Fitting a minibinder to a clostridial DUF3990 protein

The chemical problem at this site is that exposed aromatic rings sit among charged side chains and stretches of open loop backbone. A binder has to cover the greasy parts while giving partners to the polar groups it takes away from water. The target is a DUF3990 domain-containing protein from Clostridium, possibly just one domain of it, and the binder is an 83-residue helical miniprotein. Every structure and outcome here is a computational prediction, untested by experiment.

Target sequence: MIVYHGSNIDIKEPKIIQSNRALDFGFGFYTTTFKEQAEKWAIRKCTNFKGEIEGKPTVSIYELDLELAKKDYEVHEYEGVTNEWLEFILMNRKDINSKSPYDITIGEVADDQVFATVNLLSRGWIDINAATQRLKFKSPNNQVCINNEEVIKKCLKYIGMEVVK

Starting binder: GLTLEERFEASLKDLADAFEFADEAYEEYGITENARSLIKRLAYYLQFGQPLSPQDDEEYSDELIKEMIEWIKEELKEAAENQ

Each step makes one or two substitutions in the current lead, the best binder so far, and is judged against it.

Step 1. We change serine 53 to glutamine in the binder's long interface loop, where the serine hydrogen-bonds through its backbone to target Arg21. The predicted hold on the target is far looser, and the starting design stays the lead. The variant has no reliable docked position, so there are no new contacts to read. Perhaps the loop cannot accommodate a longer side chain here.

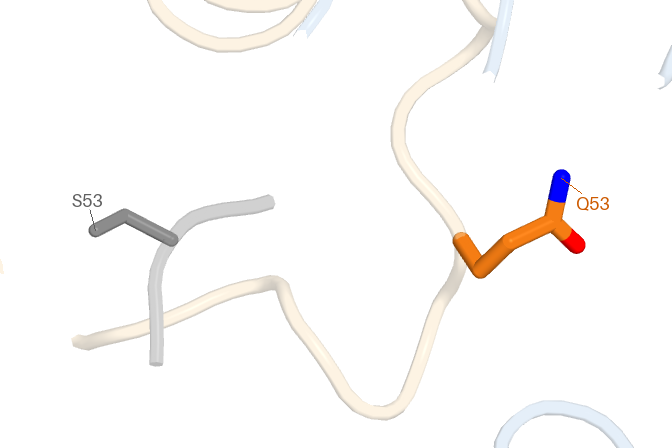
Serine 53 to glutamine, overlaid on the earlier pose, with no target residue near enough to draw; close-ups show old side chains gray, new ones orange and target residues blue. The close-ups each come from a single predicted structure, whose polar contacts are dashed; the text follows the consensus of the predictions, so the two can differ.

Step 2. Asparagine 34 goes to histidine in helix 3, and glutamate 67 to proline in helix 4. The asparagine hydrogen-bonds to the backbone of target Phe49 and Lys50, and the glutamate rests against Phe49. In the modelled complex the variant binds more favorably, and it becomes the current lead. His34 bonds to the backbone of target Phe49 and Gly51 and lies against both, while Pro67 still touches Phe49. An imidazole offers a flat face as well as hydrogen bonding, which may suit this loop, although the two substitutions cannot be separated.

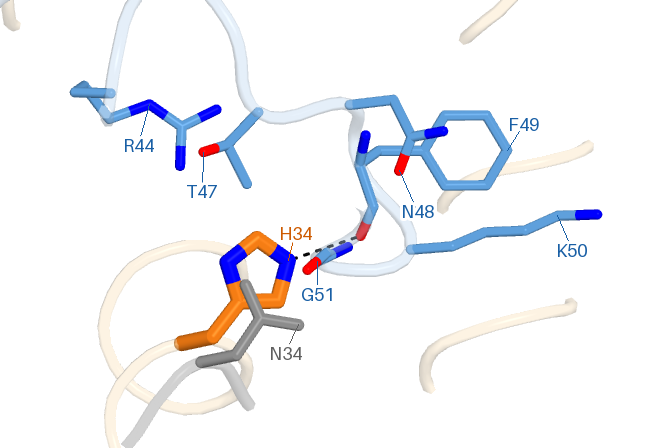
Asparagine 34 to histidine, with target Arg44 and the loop from Thr47 to Gly51.

Step 3. Next come histidine 34 to serine and tryptophan 71 to tyrosine. The histidine holds the target loop as just described, and the tryptophan, in helix 4, covers target Phe49 and Lys50. Think of this pair as a large downgrade to predicted binding. Tyr71 keeps those contacts and adds a hydrogen bond to the Lys50 backbone, but Ser34 only grazes target Gly51. The serine's short reach is the likelier culprit, though the smaller ring at 71 may contribute.

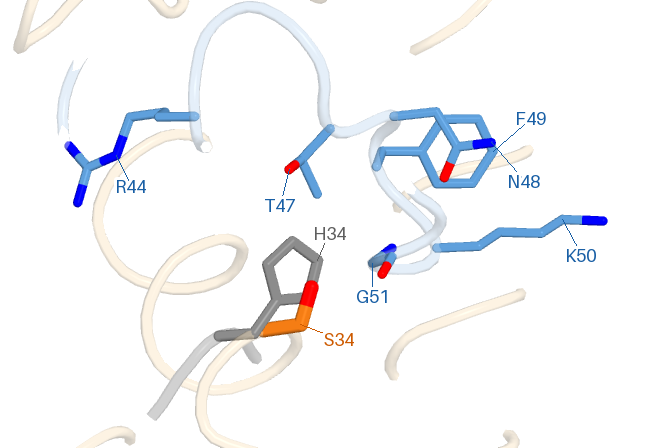
Histidine 34 to serine, beside target Arg44 and the loop that carries Phe49, Lys50 and Gly51.

Step 4. We try arginine 41 to glutamine in helix 3 with methionine 68 to tyrosine in helix 4. The arginine sits near the like charge of target Arg44, and the methionine leans on target Phe49. The call for predicted binding is sharply down. No trustworthy pose emerges, so contacts cannot explain the loss. Whatever is gained by removing a repulsion does not carry the pair.

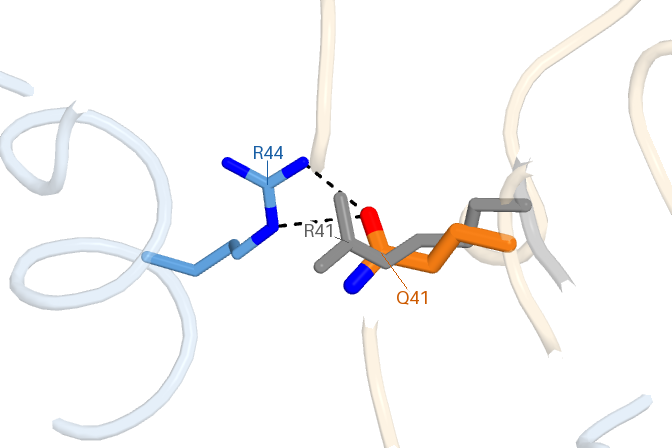
Arginine 41 to glutamine, next to target Arg44.

Step 5. Phenylalanine 19 goes to methionine in helix 2, where the ring lies on target Phe115 and Ala116. Predicted affinity gains, and Met19 is carried forward. The methionine contacts target Asp112 and Ala116, and binder Pro51 picks up a backbone hydrogen bond to target Arg21, although binder Lys40 loses its salt bridge to Asp112. A flexible hydrophobic chain may settle against this target helix more easily than a rigid ring.

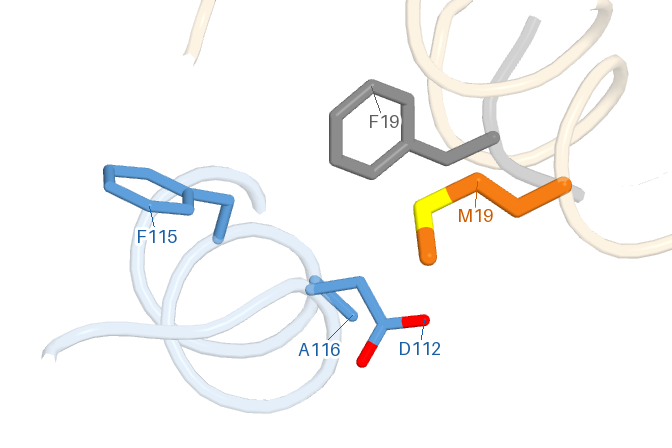
Phenylalanine 19 to methionine, against target Asp112, Phe115 and Ala116.

Step 6. Back in the long loop, we change proline 54 to asparagine. The proline nestles against target Arg21 and Leu23. The result is predicted to be neither a better nor a worse binder, so the lead stands. Asn54 hydrogen-bonds to target Arg21, the Asp24 backbone and Gln143, and the Lys40 salt bridge returns, but binder Pro51 loses its bond to Arg21. The new bonds may only repay the cost of shedding water and giving up proline's rigidity.

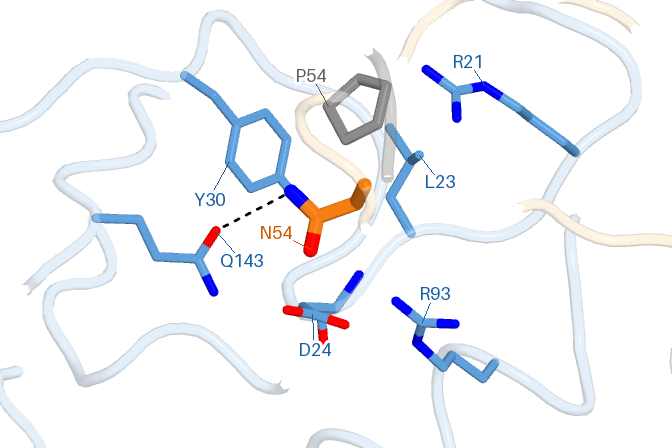
Proline 54 to asparagine, old binder overlaid on the new pose, among target Arg21, Leu23, Asp24, Tyr30, Arg93 and Gln143.

Step 7. Proline 54 to asparagine is now paired with glutamine 55 to histidine. The proline touches target Arg21 and Leu23, and the glutamine lies along target Trp41, Arg44 and Lys45. The modelled grip tightens, and both substitutions enter the lead. His55 sits against target Tyr30 and Trp41 and hydrogen-bonds to Gln143, while Asn54 extends its bonding to target Arg93. Since the asparagine alone is neutral, the histidine appears to make the difference, at least in its company. A polar ring plausibly suits an aromatic pocket with an amide at its edge.

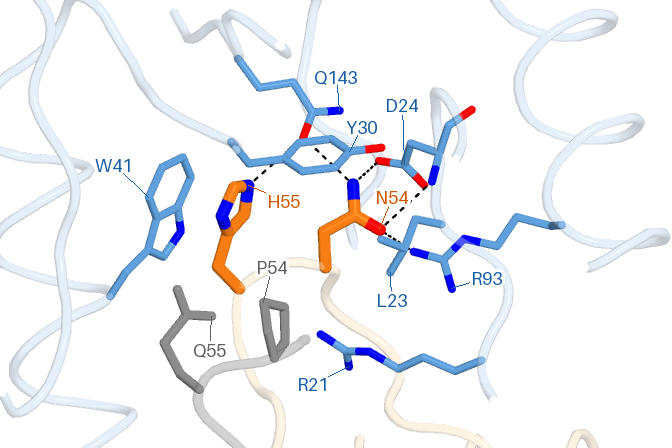
Proline 54 to asparagine and glutamine 55 to histidine, old binder overlaid on the new pose, near target Arg21, Asp24, Tyr30, Trp41, Arg93 and Gln143.

Step 8. We take histidine 55 to phenylalanine and methionine 68 to leucine, the first in that aromatic pocket and the second against target Phe49. The computed complex is far less favorable than the lead's. Phe55 retains target Tyr30 and Trp41 and reaches Val109, but cannot hydrogen-bond to Gln143. Leu68 still touches Phe49. The missing bond is a reasonable suspect, yet both variants that replace Met68 fare badly, so that position may matter too.

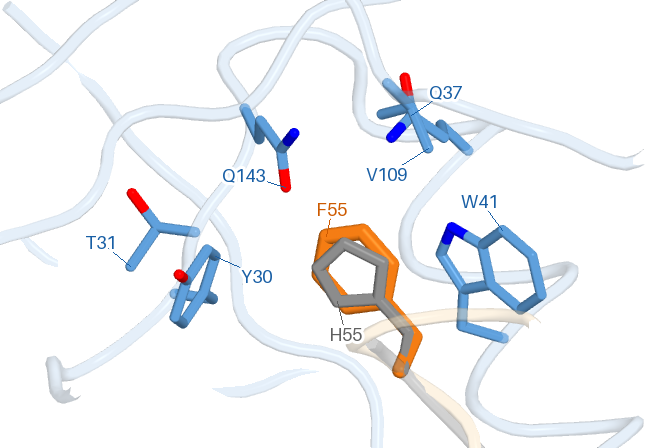
Histidine 55 to phenylalanine, surrounded by target Tyr30, Trp41, Val109 and Gln143.

Step 9. Leucine 52 goes to isoleucine and asparagine 54 to aspartate. The leucine, also in the long loop, covers target Asp111, Asp112 and Phe115 and bonds through its backbone to Arg93; the asparagine's partners include target Asp24, Arg93 and Gln143. This amounts to a downgrade in expected binding. Ile52 loses Asp111. Asp54 forms a salt bridge with Arg93 but drops Gln143 and places its charge beside Asp24. That repulsion, the poorer packing, or both may outweigh the new ion pair.

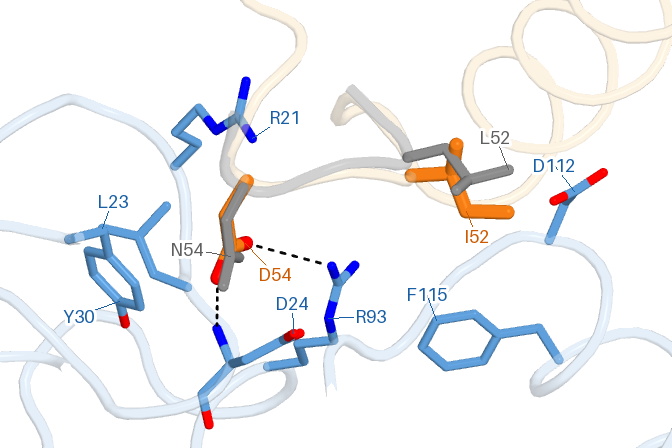
Asparagine 54 to aspartate and leucine 52 to isoleucine, with target Arg21, Asp24, Arg93, Asp112 and Phe115.

Step 10. Here the substitutions are arginine 41 to threonine and leucine 52 to valine. The arginine lies against target Arg44 despite their shared charge, and the leucine spans target Asp111, Asp112 and Phe115. Predicted binding goes steeply down. Thr41 makes no lasting contact, and Val52, like isoleucine, misses Asp111. Branching near the backbone may deny position 52 the reach it needs, and the arginine's packing may be worth more than its repulsion costs. Neither is tested alone.

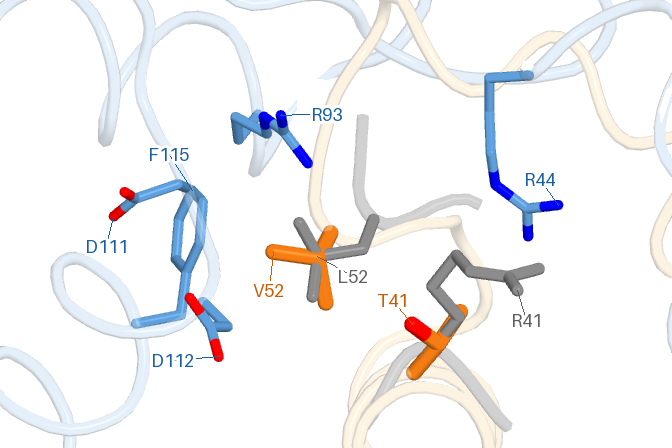
Leucine 52 to valine and arginine 41 to threonine, with target Arg44, Arg93, Asp111, Asp112 and Phe115.

Step 11. We combine aspartate 14 to glutamate with asparagine 54 to tyrosine. The aspartate, in a loop before helix 2, pairs with target Arg123 and hydrogen-bonds to Asn119, while the asparagine bonds to target Asp24, Arg93 and Gln143. The prediction is a loss of affinity. Glu14 keeps the salt bridge but lets go of Asn119. Tyr54 trades those polar partners for packing on target His5, Leu23 and Tyr30, and binder His55 loses its bond to Gln143. The bulky ring probably disturbs the local network, though Glu14 may share the blame.

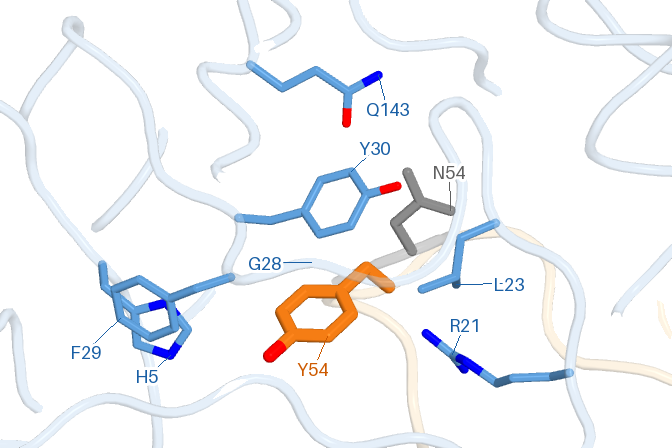
Asparagine 54 to tyrosine, near target His5, Arg21, Leu23, Tyr30 and Gln143.

Step 12. Serine 53 goes to threonine; in the current lead the serine's contact is a backbone hydrogen bond to target Arg21. The model shows no real change in binding, and the serine stays. Thr53 exchanges that bond for contact with target Asp111, and binder His55 reaches target Val109. Set beside step 1, this suggests room for an extra methyl group but not for glutamine's length.

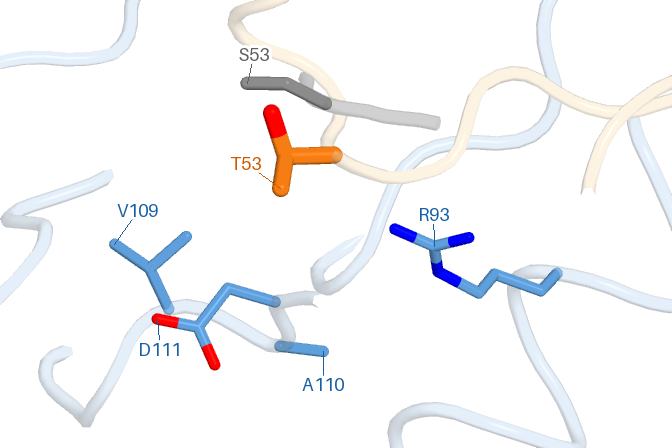
Serine 53 to threonine, with target Arg93, Val109, Ala110 and Asp111.

Step 13. We change asparagine 54 to serine and proline 67 to glutamate. The asparagine bonds to target Arg21, Asp24, Arg93 and Gln143, and the proline by now only brushes target Phe49. The hold is predicted to be tighter, and this becomes the current lead. Ser54 keeps those partners except Gln143 and adds contact with target Tyr30, while Glu67, the starting residue, rests on Phe49 again. A compact hydroxyl may fit the niche better, and removing proline may steady helix 4; either could account for the gain.

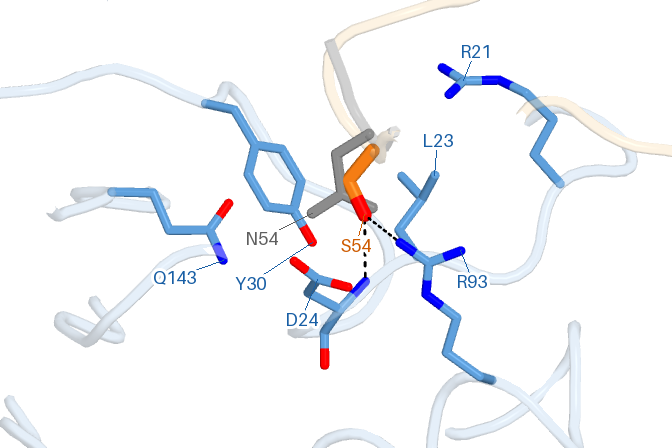
Asparagine 54 to serine, among target Arg21, Leu23, Asp24, Tyr30, Arg93 and Gln143.

Step 14. Aspartate 14 goes to leucine and, in helix 3, lysine 40 to glutamine. They form salt bridges with target Arg123 and Asp112, respectively. In the model this variant binds much less favorably than the lead. Leu14 finds no stable contact, and Gln40 touches Asp112 without pairing its charge. Losing both ion pairs together is the likely cause.

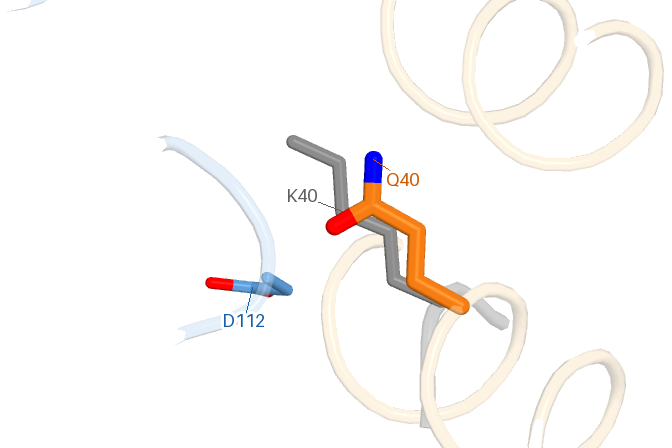
Lysine 40 to glutamine, facing target Asp112.

Step 15. We try serine 54 to tryptophan with aspartate 57 to serine, both in the long loop. Ser54 bonds to target Arg21, Asp24 and Arg93, and Asp57 pairs with target Lys45. The computed effect is a severe downgrade. Trp54 spreads over target His5, Leu23, Tyr30 and Trp41 without those hydrogen bonds, and binder His55 loses target Tyr30 and Gln143. Ser57 replaces the salt bridge with a backbone bond to Arg21. As with tyrosine, a large ring at 54 seems to crowd its neighbor.

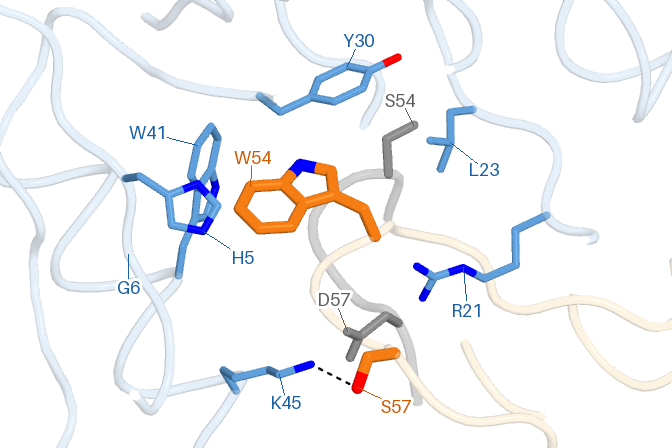
Serine 54 to tryptophan and aspartate 57 to serine, with target His5, Arg21, Leu23, Tyr30, Trp41 and Lys45.

Step 16. Lysine 40 goes to alanine and aspartate 57 to serine. The old residues pair with target Asp112 and Lys45, respectively. The call is for weaker predicted binding. Ala40 still touches Asp112 and Ser57 hydrogen-bonds to Lys45, but neutral contacts apparently fall short of the salt bridges. The loss is milder than in steps 14 and 15, hinting that the substitutions at 14 and 54 add costs there.

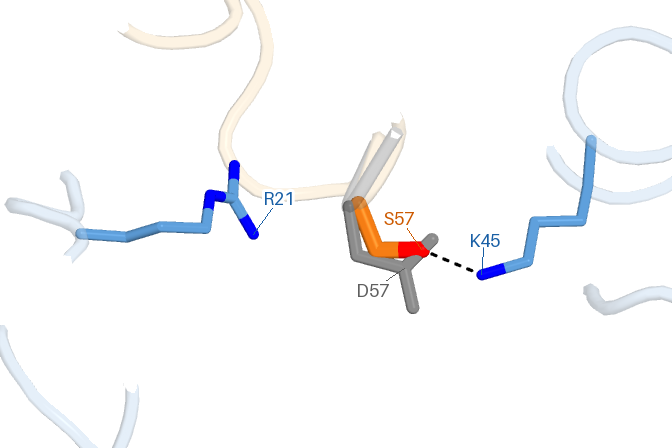
Aspartate 57 to serine, near target Arg21 and Lys45.

The best design overall comes from step 13. It differs from the start by Met19, His34, Ser54 and His55, and it is predicted to bind far better, with a confidently modelled interface.

Final binder: GLTLEERFEASLKDLADAMEFADEAYEEYGITEHARSLIKRLAYYLQFGQPLSSHDDEEYSDELIKEMIEWIKEELKEAAENQ

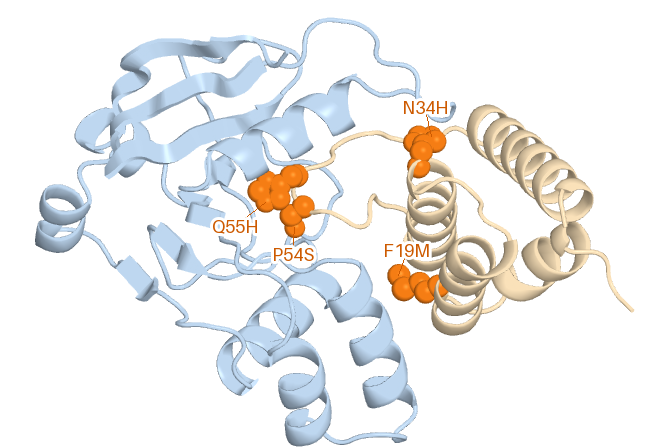
The final complex, target pale blue and binder pale orange, with side chains that differ from the start as orange spheres.

Many substitutions come in pairs, so several preferences remain inferences. In the binder's long loop, the predictions favor leucine at 52 over target Asp111, Asp112 and Phe115, and a small residue at 53. They favor a small, uncharged hydrogen-bonding side chain at 54 for target Asp24 and Arg93, and histidine at 55 against target Tyr30, Trp41 and Gln143. Around target Phe49 they favor binder His34 engaging the loop backbone, with Leu38, Leu64, Glu67, Met68 and Trp71 covering the ring. Against target Asp112 and Ala116, methionine at 19 does better than phenylalanine.

The predictions also favor keeping the charge pairs: binder Asp14 with target Arg123, Lys40 with target Asp112, and Asp57 with target Lys45. Binder Arg41 seems worth retaining despite its like-charged neighbor. They argue against large rings or a negative charge at 54, glutamine at 53, isoleucine or valine at 52, and trading polar partners for hydrophobic contact alone.